Editing an Antibody Fv Against a Putative Exported Protein from Burkholderia

A lysine near the amino terminus of the target, a putative exported protein from Burkholderia, offers a binder three things at once: a positive charge, a long aliphatic stem and an accessible stretch of strand backbone. Every structure and binding effect described here is computed, and none has been measured.

Target sequence: MAKLAATVAGMHVIVAMTGKTAEVEITVYPVGQPQRRQPAVVKVQEYLDAGVSVEMILQHAMHLASTTVRTVAARHSVSALPEST

Starting antibody Fv: VH: QVQLQQPGAELVKPGASVKLSCKASGYTLTNNFIHWVKQRPGHGLEWIGEIHHEHGFLNYNEKIQKKATLTADKSSSTAFMQLSSLTSEDSAVYYCARSSVEGYFRVWGAGTTVTVSS VL: DILLTQSPAILSVSPGERVSFSCRASQSISKNLHWYQQRTNGSPRLLIKYGSTLQSGIPSRFSGSGSGTDFTLSINSVESEDIANYYCQQDDSSLYTFGSGTKLEIK

Predicted structure:
């Protein structure tokens, strides 16, 4: 599983790709807490078909996820990121 | 090139704890995961867990009894594994290894031999 | 859990012979399988990544093939320096696993 990890606005952000399903899993949860949410899944077959490397796909997914996390944190009053179990 | 330095040996008593170190030196890539791998004498390799050196993301092998606590010190480029409540089953060589984006291990430490002596 | 089964446990061959190592996964892992050599008293050394990609500095006598569940490491002409244990490892899931290993012996 290829993956990147970062900390954004007090949240762990992990983007990972198995290569099996042409999908990126995006996990976001608070620093200092156990990971309890199911990852969001994004299909990336179009990028693979275009010859984009796994690393570049993950960098793009991390950029989008990080932007979303920052936007939600800046709004303060907005509900948490999409819930998973 | 990146190198991982581990002390060669630790002798400990049953019931005690030990803290193993893994110091990175040389050119270091971004997105560093430090993995720990156990090898008992005459046995294969067992993955214990990983830590993201820069961000502290932790992932442990849930299949085995938890004995390890992983930490990292960014200022010294050193990752640590503390093993607790040691028994003879914990006598092994413990390797640290590094991955980046992809989940294969190009860089390995020389391993620390832990002997739990009764 | 993704279980990796390596067979046989021991391979014994003469110098110059071709040898093949088997690694079988309990479920499809695509090409997310990597091969390592571990000599006596040494650390593991990466030989092959993603089933078939030979690593820089590894002799061209080593090759890998397979995808899905069945993977093979081959040495086309075994040399005495190839005496070692060989392990497969998968990263298809967040629980990384190694195969049980195959020991190569030279007659």
């Amino acid at each position: 599983m290829a993956k990147l990890a970062a900390t954004v606005a007090g949240m762990h952000v992990i983007v990972a790709m198995t290569g099996k399903t042409a999908e990126v899993e995006i996990t976001v949860y608070p620093v200092g807490q156990p990971q309890r949410r199911q990852p969001a899944v994004v299909k990336v077959q179009e990028y693979l078909d275009a010859g984009v490397s796994v690393e570049m796909i993950l960098q793009h997914a991390m950029h989008l996820a990080s932007t979303t996390v920052r936007t939600v944190a800046a709004r303060h009053s907005v509900s948490a990121l999409p819930e998973s179990t | 090139q990146v190198q991982l330095q581990q002390p060669g040996a630790e002798l400990v008593k049953p019931g005690a704890s030990v803290k193993l170190s893994c110091k990175a030196s040389g050119y270091t890539l971004t997105n560093n995961f430090i993995h720990w791998v156990k090898q008992r004498p005459g046995h294969g390799l067992e993955w214990i867990g990983e830590i993201h050196h820069e961000h502290g993301f932790l992932n442990y092998n849930e299949k085995i009894q938890k004995k390890a606590t992983l930490t990292a010190d960014k200022s010294s480029s050193t990752a640590f594994m503390q093993l607790s409540s040691l028994t003879s089953e914990d006598s092994a060589v413990y390797y640290c290894a590094r991955s980046s984006v992809e989940g294969y291990f190009r860089v390995w430490g020389a391993g620390t031999t832990v002997t739990v002596s009764s | 859990d993704i279980l990796l089964t390596q067979s046989p446990a021991i391979l014994s061959v003469s110098p110059g012979e071709r040898v093949s190592f088997s690694c079988r996964a309990s479920q499809s892992i695509s090409k997310n399988l990597h091969w390592y050599q571990q000599r006596t008293n040494g650390s593991p050394r990466l030989l092959i990544k993603y089933g078939s990609t030979l690593q820089s500095g590894i002799p061209s006598r080593f090759s890998g093939s397979g995808s899905g569940t069945d993977f093979t490491l081959s040495i086309n002409s075994v040399e005495s320096e190839d005496i070692a244990n060989y392990y497969c490892q998968q990263d298809d899931s967040s629980l990384y696993t190694f195969g049980s290993g195959t020991k190569l012996e030279i007659k």

Residues are numbered sequentially along each chain, without an antibody numbering scheme. Binder residues are labelled heavy-chain or light-chain, and the lysine is target Lys3. Each candidate is made from, and compared with, the working design, which is the best so far.

1. The predicted effect of heavy-chain N31G is a large decrease in binding. In CDR-H1, heavy-chain Asn31 hydrogen-bonds to the backbone of target Lys3 and packs against target Leu4. With glycine, no reliable bound arrangement emerges. Removing the amide and loosening the loop probably costs an anchor on the target strand, and the edit is dropped.

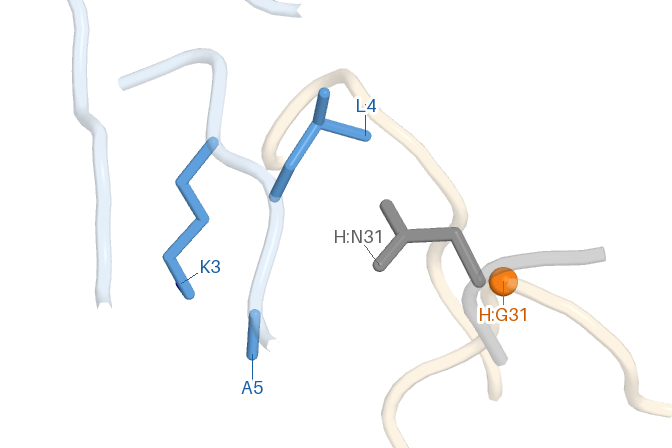
Heavy-chain N31G beside target Lys3, Leu4 and Ala5, with the old side chain gray, the new one orange and target residues blue. Each close-up shows one of several predicted models, with close polar atoms joined by dashes; the description keeps to bonds found in a majority of the models.

2. The binder is next modified through heavy-chain H52V, and its predicted affinity falls sharply. Heavy-chain His52, in CDR-H2, rests against target Ala5, whereas the valine variant cannot be placed on the target with confidence. A short, branched side chain may be a poor substitute for a flat ring over the alanine methyl group. Histidine stays.

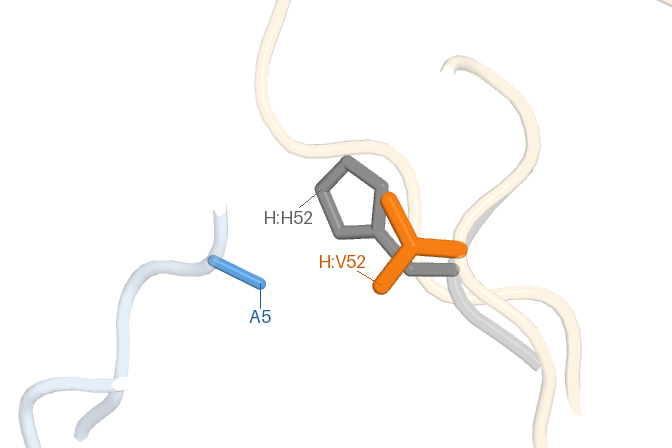
Heavy-chain H52V beside target Ala5.

3. Owing to light-chain N32D, the modelled complex strengthens. Light-chain Asn32, in CDR-L1, only grazes target Thr18, but aspartate hydrogen-bonds to the backbone of target Gly19. Light-chain Ser30 also gains packing and a hydrogen bond there, while light-chain Ser28 loses its bond to target Lys20. A carboxylate is a good acceptor for an exposed loop amide, which may explain the gain. This candidate becomes the working design.

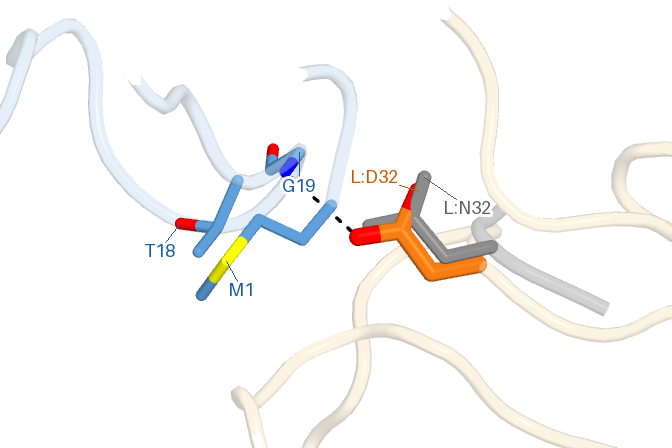
Light-chain N32D near target Met1, Thr18 and Gly19.

4. With heavy-chain H55D/light-chain D91T, binding is expected to stay about level. Heavy-chain His55, in CDR-H2, packs on target Ala6 and Thr7 and hydrogen-bonds to the threonine's side chain and backbone. Aspartate preserves these contacts and adds bonds to target Thr7 and His12. In CDR-L3, light-chain Thr91 keeps the main-chain pairing with target Met1 but loses the further bond that aspartate makes there. The light-chain Ser28 bond returns. Gains and losses may cancel, and neither edit is kept.

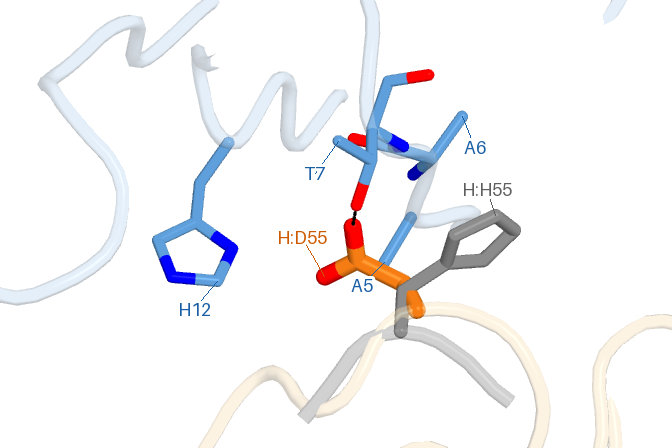
Heavy-chain H55D with target Ala5, Ala6, Thr7 and His12.

5. If heavy-chain E50D is introduced, the prediction is a severe impairment of binding. Both acids form a salt bridge with target Lys3 from CDR-H2, but with aspartate, light-chain Tyr96 loses its hydrogen bond to that lysine. Light-chain Ser30 also leaves target Lys20, while heavy-chain Val101 gains contact with target Leu4. The shorter acid plausibly holds the lysine in a less favorable position, so glutamate is retained.

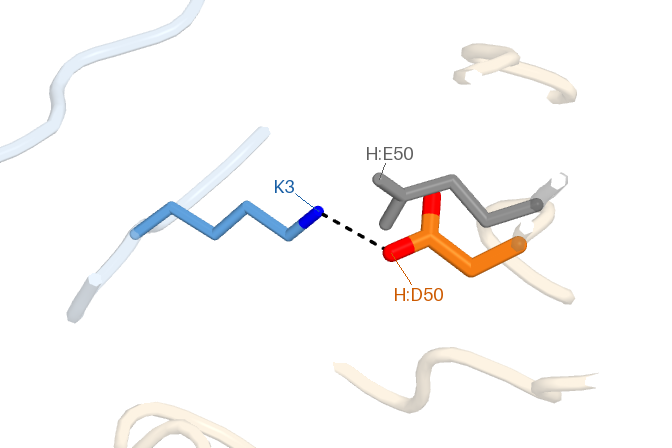
Heavy-chain E50D beside target Lys3.

6. For heavy-chain H55Y/light-chain S30Y, the computed change in binding is a decrease. Heavy-chain Tyr55 packs along target Ala5, Ala6 and Thr7 but lacks histidine's hydrogen bonds. Light-chain Tyr30 still lies against target Gly19 and Lys20, yet the bonds from light-chain positions 30 and 32 to the glycine backbone disappear. Both edits exchange polar contacts for bulk, and this candidate cannot apportion the cost. Both are discarded.

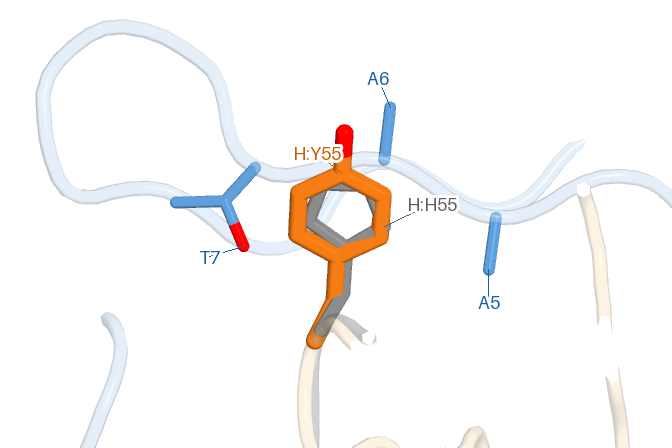
Heavy-chain H55Y along target Ala5, Ala6 and Thr7.

7. Heavy-chain F57Y modifies CDR-H2, and predicted affinity rises. Either ring packs on target Ile14, and the added hydroxyl has no evident bonding partner. Light-chain Ser28 regains its bond to target Lys20, far from the edit. Tyrosine may suit a partly exposed position, but the contacts do not really explain the gain. The edit joins light-chain N32D in the working design.

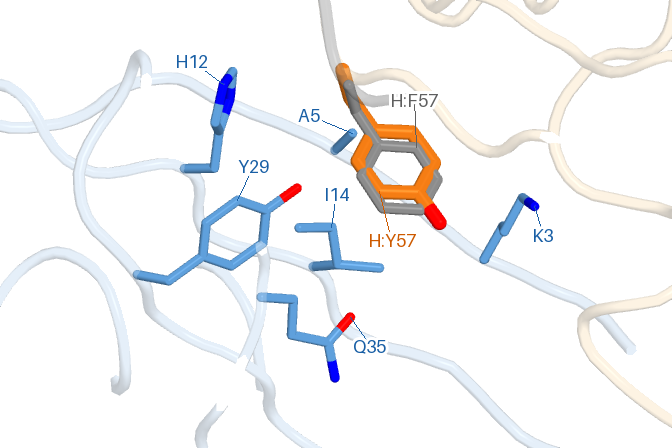
Heavy-chain F57Y with target Ile14 and nearby Lys3, Ala5, His12, Tyr29 and Gln35.

8. Under heavy-chain V101I, the modelled complex remains about as stable as before. In CDR-H3, heavy-chain Val101 packs on target Ala2 and Glu55 and pairs backbone to backbone with target Lys3. Isoleucine does the same and also reaches target Leu4. There seems to be room for the extra carbon but little reward for it, and valine stays.

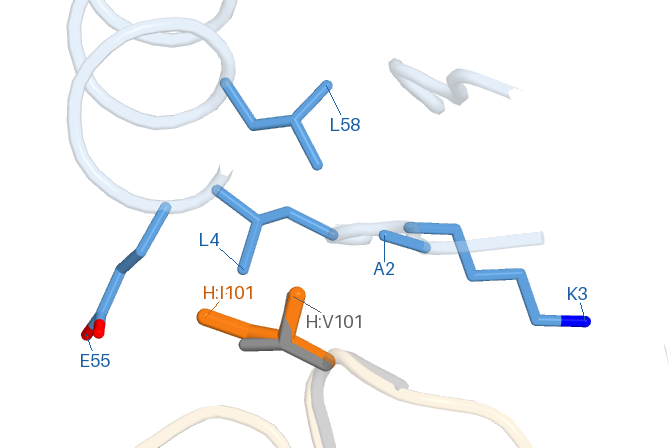
Heavy-chain V101I among target Ala2, Lys3, Leu4, Glu55 and Leu58.

9. Once heavy-chain H55Y/light-chain S94D is applied, binding is expected to drop far below that of the working design. Heavy-chain Tyr55 again packs along the strand without hydrogen-bonding to target Thr7. In CDR-L3, light-chain Asp94 packs on target Met1, which serine only brushes. The recurring loss at the threonine casts suspicion on the tyrosine, although this pair alone cannot settle the matter. Neither edit is carried forward.

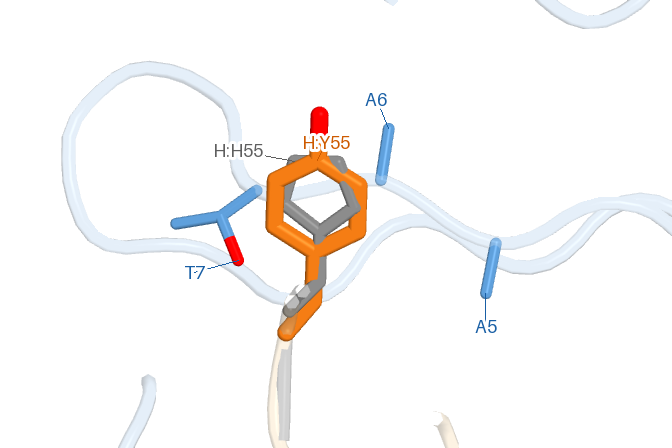
Heavy-chain H55Y beside target Ala5, Ala6 and Thr7.

10. If light-chain S94D is introduced alone, the predicted verdict is essentially no change. Aspartate, like serine, makes only marginal contact with target Met1. Light-chain Tyr96 loses its bond to target Lys3 without apparent cost, so that bond alone is unlikely to explain candidate 5. The result also points to heavy-chain H55Y as the main liability in candidate 9. Serine is retained.

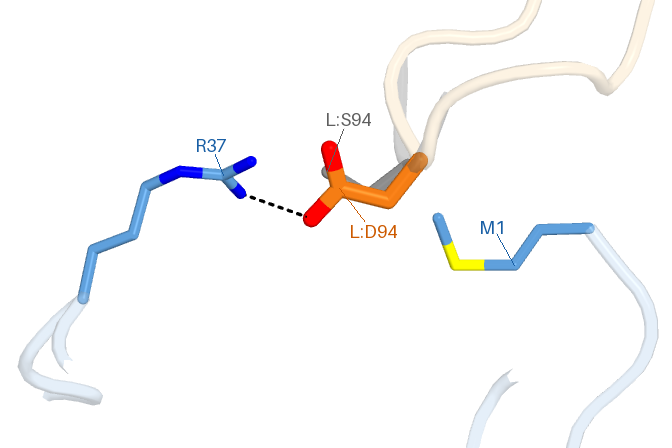
Light-chain S94D near target Met1 and Arg37.

11. The predicted effect of heavy-chain F33Y on binding is a steep decrease. Heavy-chain Phe33, in CDR-H1, packs against target Lys3 and Ala5, and the tyrosine variant yields no dependable bound structure. A hydroxyl needs both space and a polar partner, and this close-fitting site may not accommodate it without disturbing the ring. The edit is dropped.

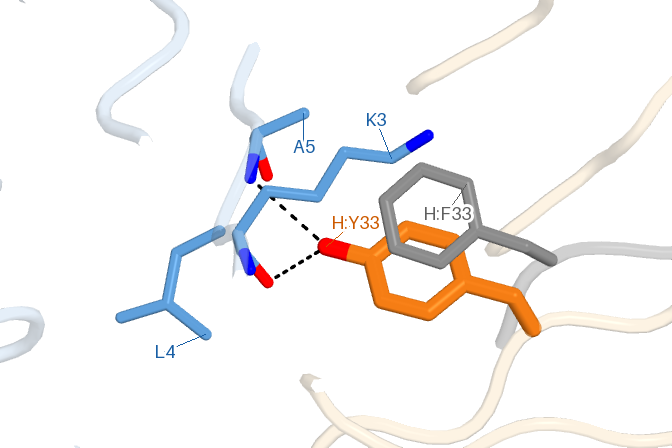
Heavy-chain F33Y against target Lys3, Leu4 and Ala5.

12. When the binder is modified through heavy-chain N31F, its computed affinity falls greatly. Phenylalanine cannot supply asparagine's side-chain hydrogen bond to the backbone of target Lys3, and it keeps no stable contact with the target. Since glycine also fares badly, the position appears to need a compact polar group. Asparagine remains.

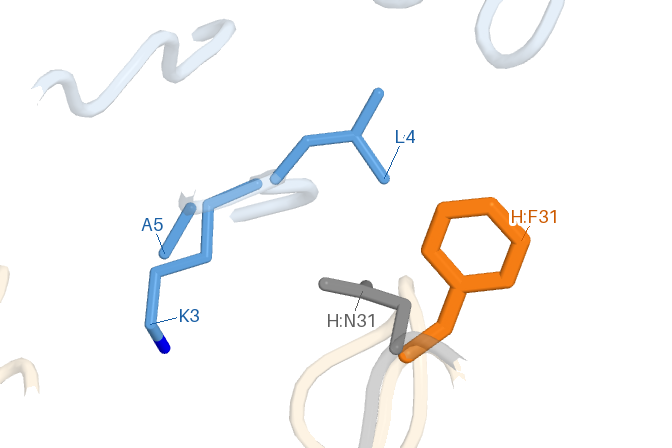
Heavy-chain N31F beside target Lys3, Leu4 and Ala5.

13. Owing to heavy-chain N59L/G103L, the complex is predicted to weaken. Heavy-chain position 59, in CDR-H2, only skims target Lys3 with either residue. In CDR-H3, glycine hardly meets target Met1, whereas heavy-chain Leu103 pairs with its backbone and packs on both target Met1 and Lys3. Heavy-chain Val101 shifts from target Ala2 to Leu4, and light-chain Asp91 gains packing on the methionine. The added contacts may come with crowding, but neither leucine is tested alone. Both are discarded.

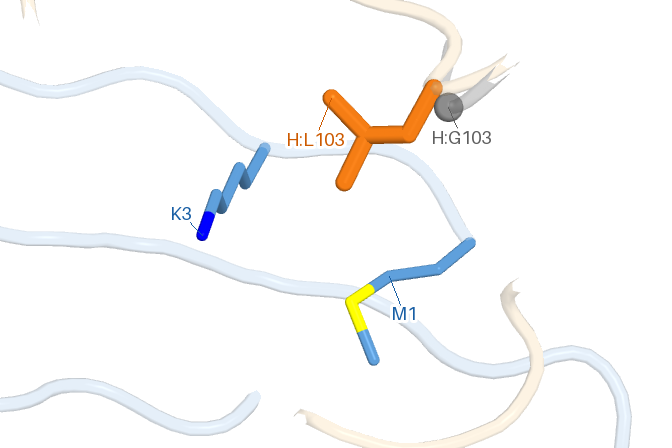
Heavy-chain G103L with target Met1 and Lys3.

14. With the reversion light-chain D32N, binding is expected to remain about level with the working design. The hydrogen bond to target Gly19 disappears, leaving asparagine in faint contact with target Met1 and Gly19. This tempers the lesson of candidate 3: the benefit of aspartate may be modest, or may depend on the rest of the design, which now includes heavy-chain Tyr57. Aspartate stays.

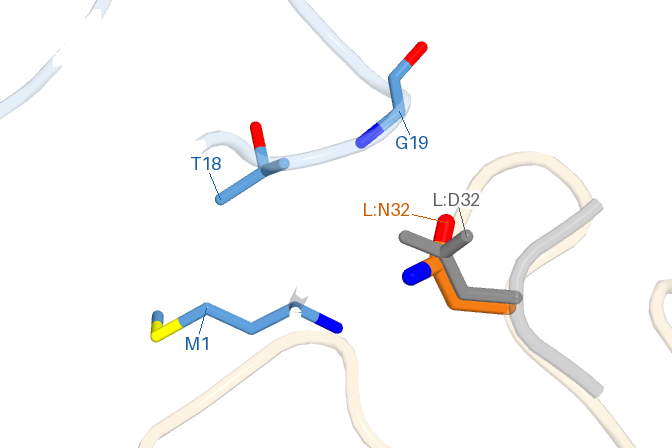
Light-chain D32N near target Met1, Thr18 and Gly19.

15. If heavy-chain L58I/G103S is introduced, the predicted verdict is improved binding. In CDR-H2, leucine's fleeting contact with target Tyr29 gives way to no consistent contact for isoleucine. Heavy-chain Ser103 pairs with the backbone of target Met1, as leucine does in candidate 13, and adds a further hydrogen bond to that backbone. A small polar side chain plausibly secures the terminus without crowding it, although an indirect contribution from the isoleucine cannot be excluded. Both edits enter the working design.

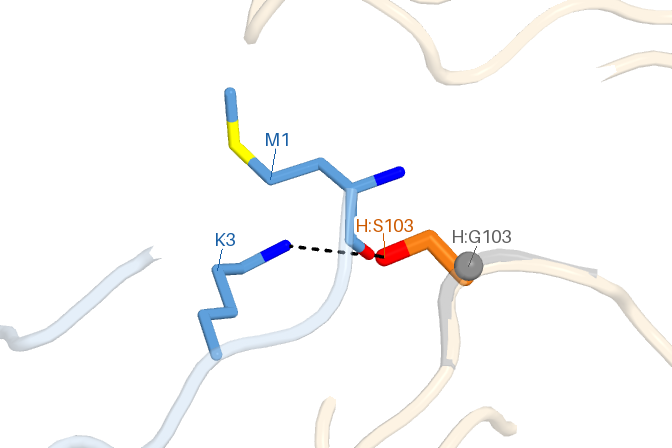
Heavy-chain G103S with target Met1 and Lys3.

16. For heavy-chain H52Y/V101I, the computed change in binding is a large decrease. Heavy-chain Tyr52 still packs on target Ala5, and heavy-chain Ile101 again adds contact with target Leu4. However, heavy-chain Asn31 and His55 lose their bonds to the backbone of target Lys3 and Thr7, respectively. The larger ring may push the strand away from these partners. The pair is not kept.

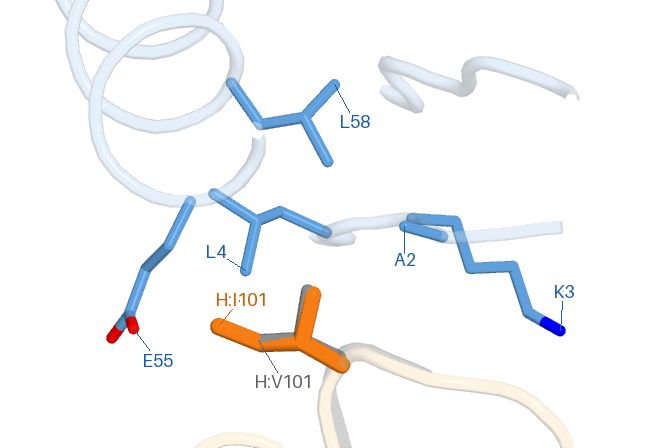
Heavy-chain V101I with target Ala2, Lys3, Leu4, Glu55 and Leu58.

17. Modified through heavy-chain V101I alone, the binder holds roughly steady in predicted affinity. Isoleucine keeps valine's contacts and touches target Leu4, while heavy-chain His55 gains a main-chain bond to target Thr7. The loss in candidate 16 therefore traces most plausibly to heavy-chain H52Y. With valine also disfavored at position 52, histidine's size and shape appear to matter. The working design is unchanged.

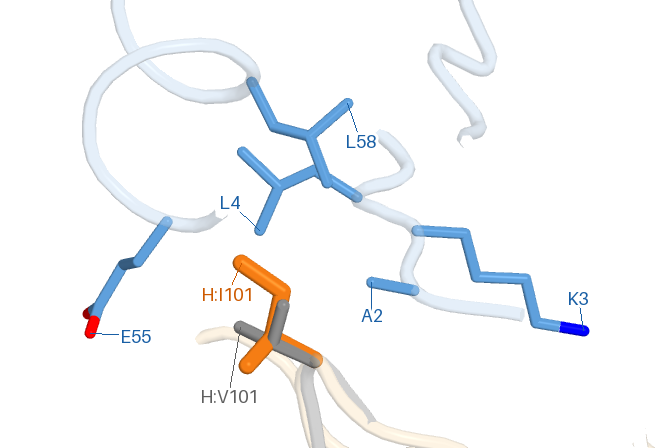
Heavy-chain V101I beside target Ala2, Lys3, Leu4, Glu55 and Leu58.

18. Owing to heavy-chain F33Y, now made in the updated working design, the modelled complex weakens greatly. Tyrosine packs on target Lys3 and hydrogen-bonds to its backbone, but gives up phenylalanine's contact with target Ala5. Light-chain Ser30 gains packing on target Lys20. As candidate 11 also suggests, the hydroxyl seems to disrupt the ring's fit, even when it finds a partner. Phenylalanine stays.

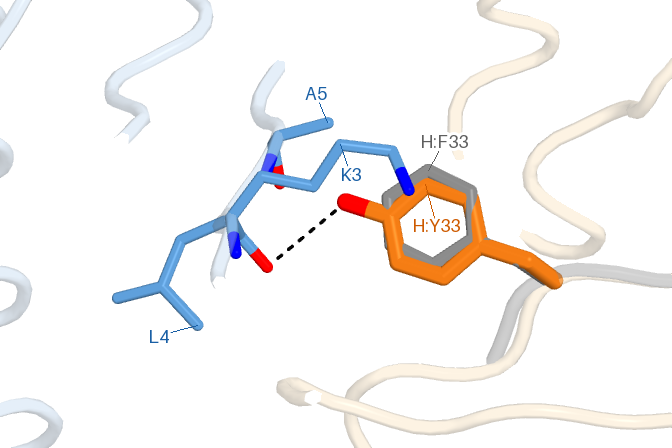
Heavy-chain F33Y with target Lys3, Leu4 and Ala5.

The best design overall is candidate 15, which carries light-chain N32D and heavy-chain F57Y/L58I/G103S. It is predicted to bind far better than the starting Fv, and its interface is modelled with confidence.

Final sequence: VH: QVQLQQPGAELVKPGASVKLSCKASGYTLTNNFIHWVKQRPGHGLEWIGEIHHEHGYINYNEKIQKKATLTADKSSSTAFMQLSSLTSEDSAVYYCARSSVESYFRVWGAGTTVTVSS VL: DILLTQSPAILSVSPGERVSFSCRASQSISKDLHWYQQRTNGSPRLLIKYGSTLQSGIPSRFSGSGSGTDFTLSINSVESEDIANYYCQQDDSSLYTFGSGTKLEIK

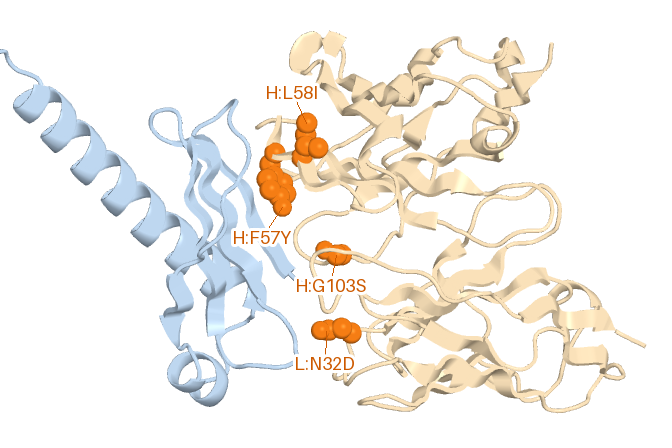
The whole final complex, with the target pale blue, the binder pale orange and side chains that differ from the start shown as orange spheres.

For this target, the predictions favor a binder that follows the amino-terminal strand closely, from Met1 to Thr7. Target Lys3 is central, with a full-length glutamate at heavy-chain 50 meeting its charge and an unsubstituted phenyl ring at heavy-chain 33 covering it and target Ala5. The strand backbone is best served by asparagine at heavy-chain 31 and by main-chain pairing from heavy-chain 101, where valine and isoleucine do equally well. Histidine is preferred at heavy-chain 52, and a side chain that hydrogen-bonds to target Thr7 at heavy-chain 55.

Toward the edges, the predictions favor tyrosine at heavy-chain 57 over target Ile14, and serine at heavy-chain 103 (tested only with isoleucine at 58) joining light-chain Asp91 at target Met1. Light-chain Asp92 forms a salt bridge with target Lys20, while the case for aspartate at light-chain 32 is weaker. The changes to avoid are shortening heavy-chain Glu50, replacing heavy-chain Asn31 with glycine or a bulky hydrophobe, putting valine at heavy-chain 52, and placing tyrosine at heavy-chain 33, 52 or 55. Along this strand, the predictions reward a precise fit and well-placed hydrogen bonds more than added bulk.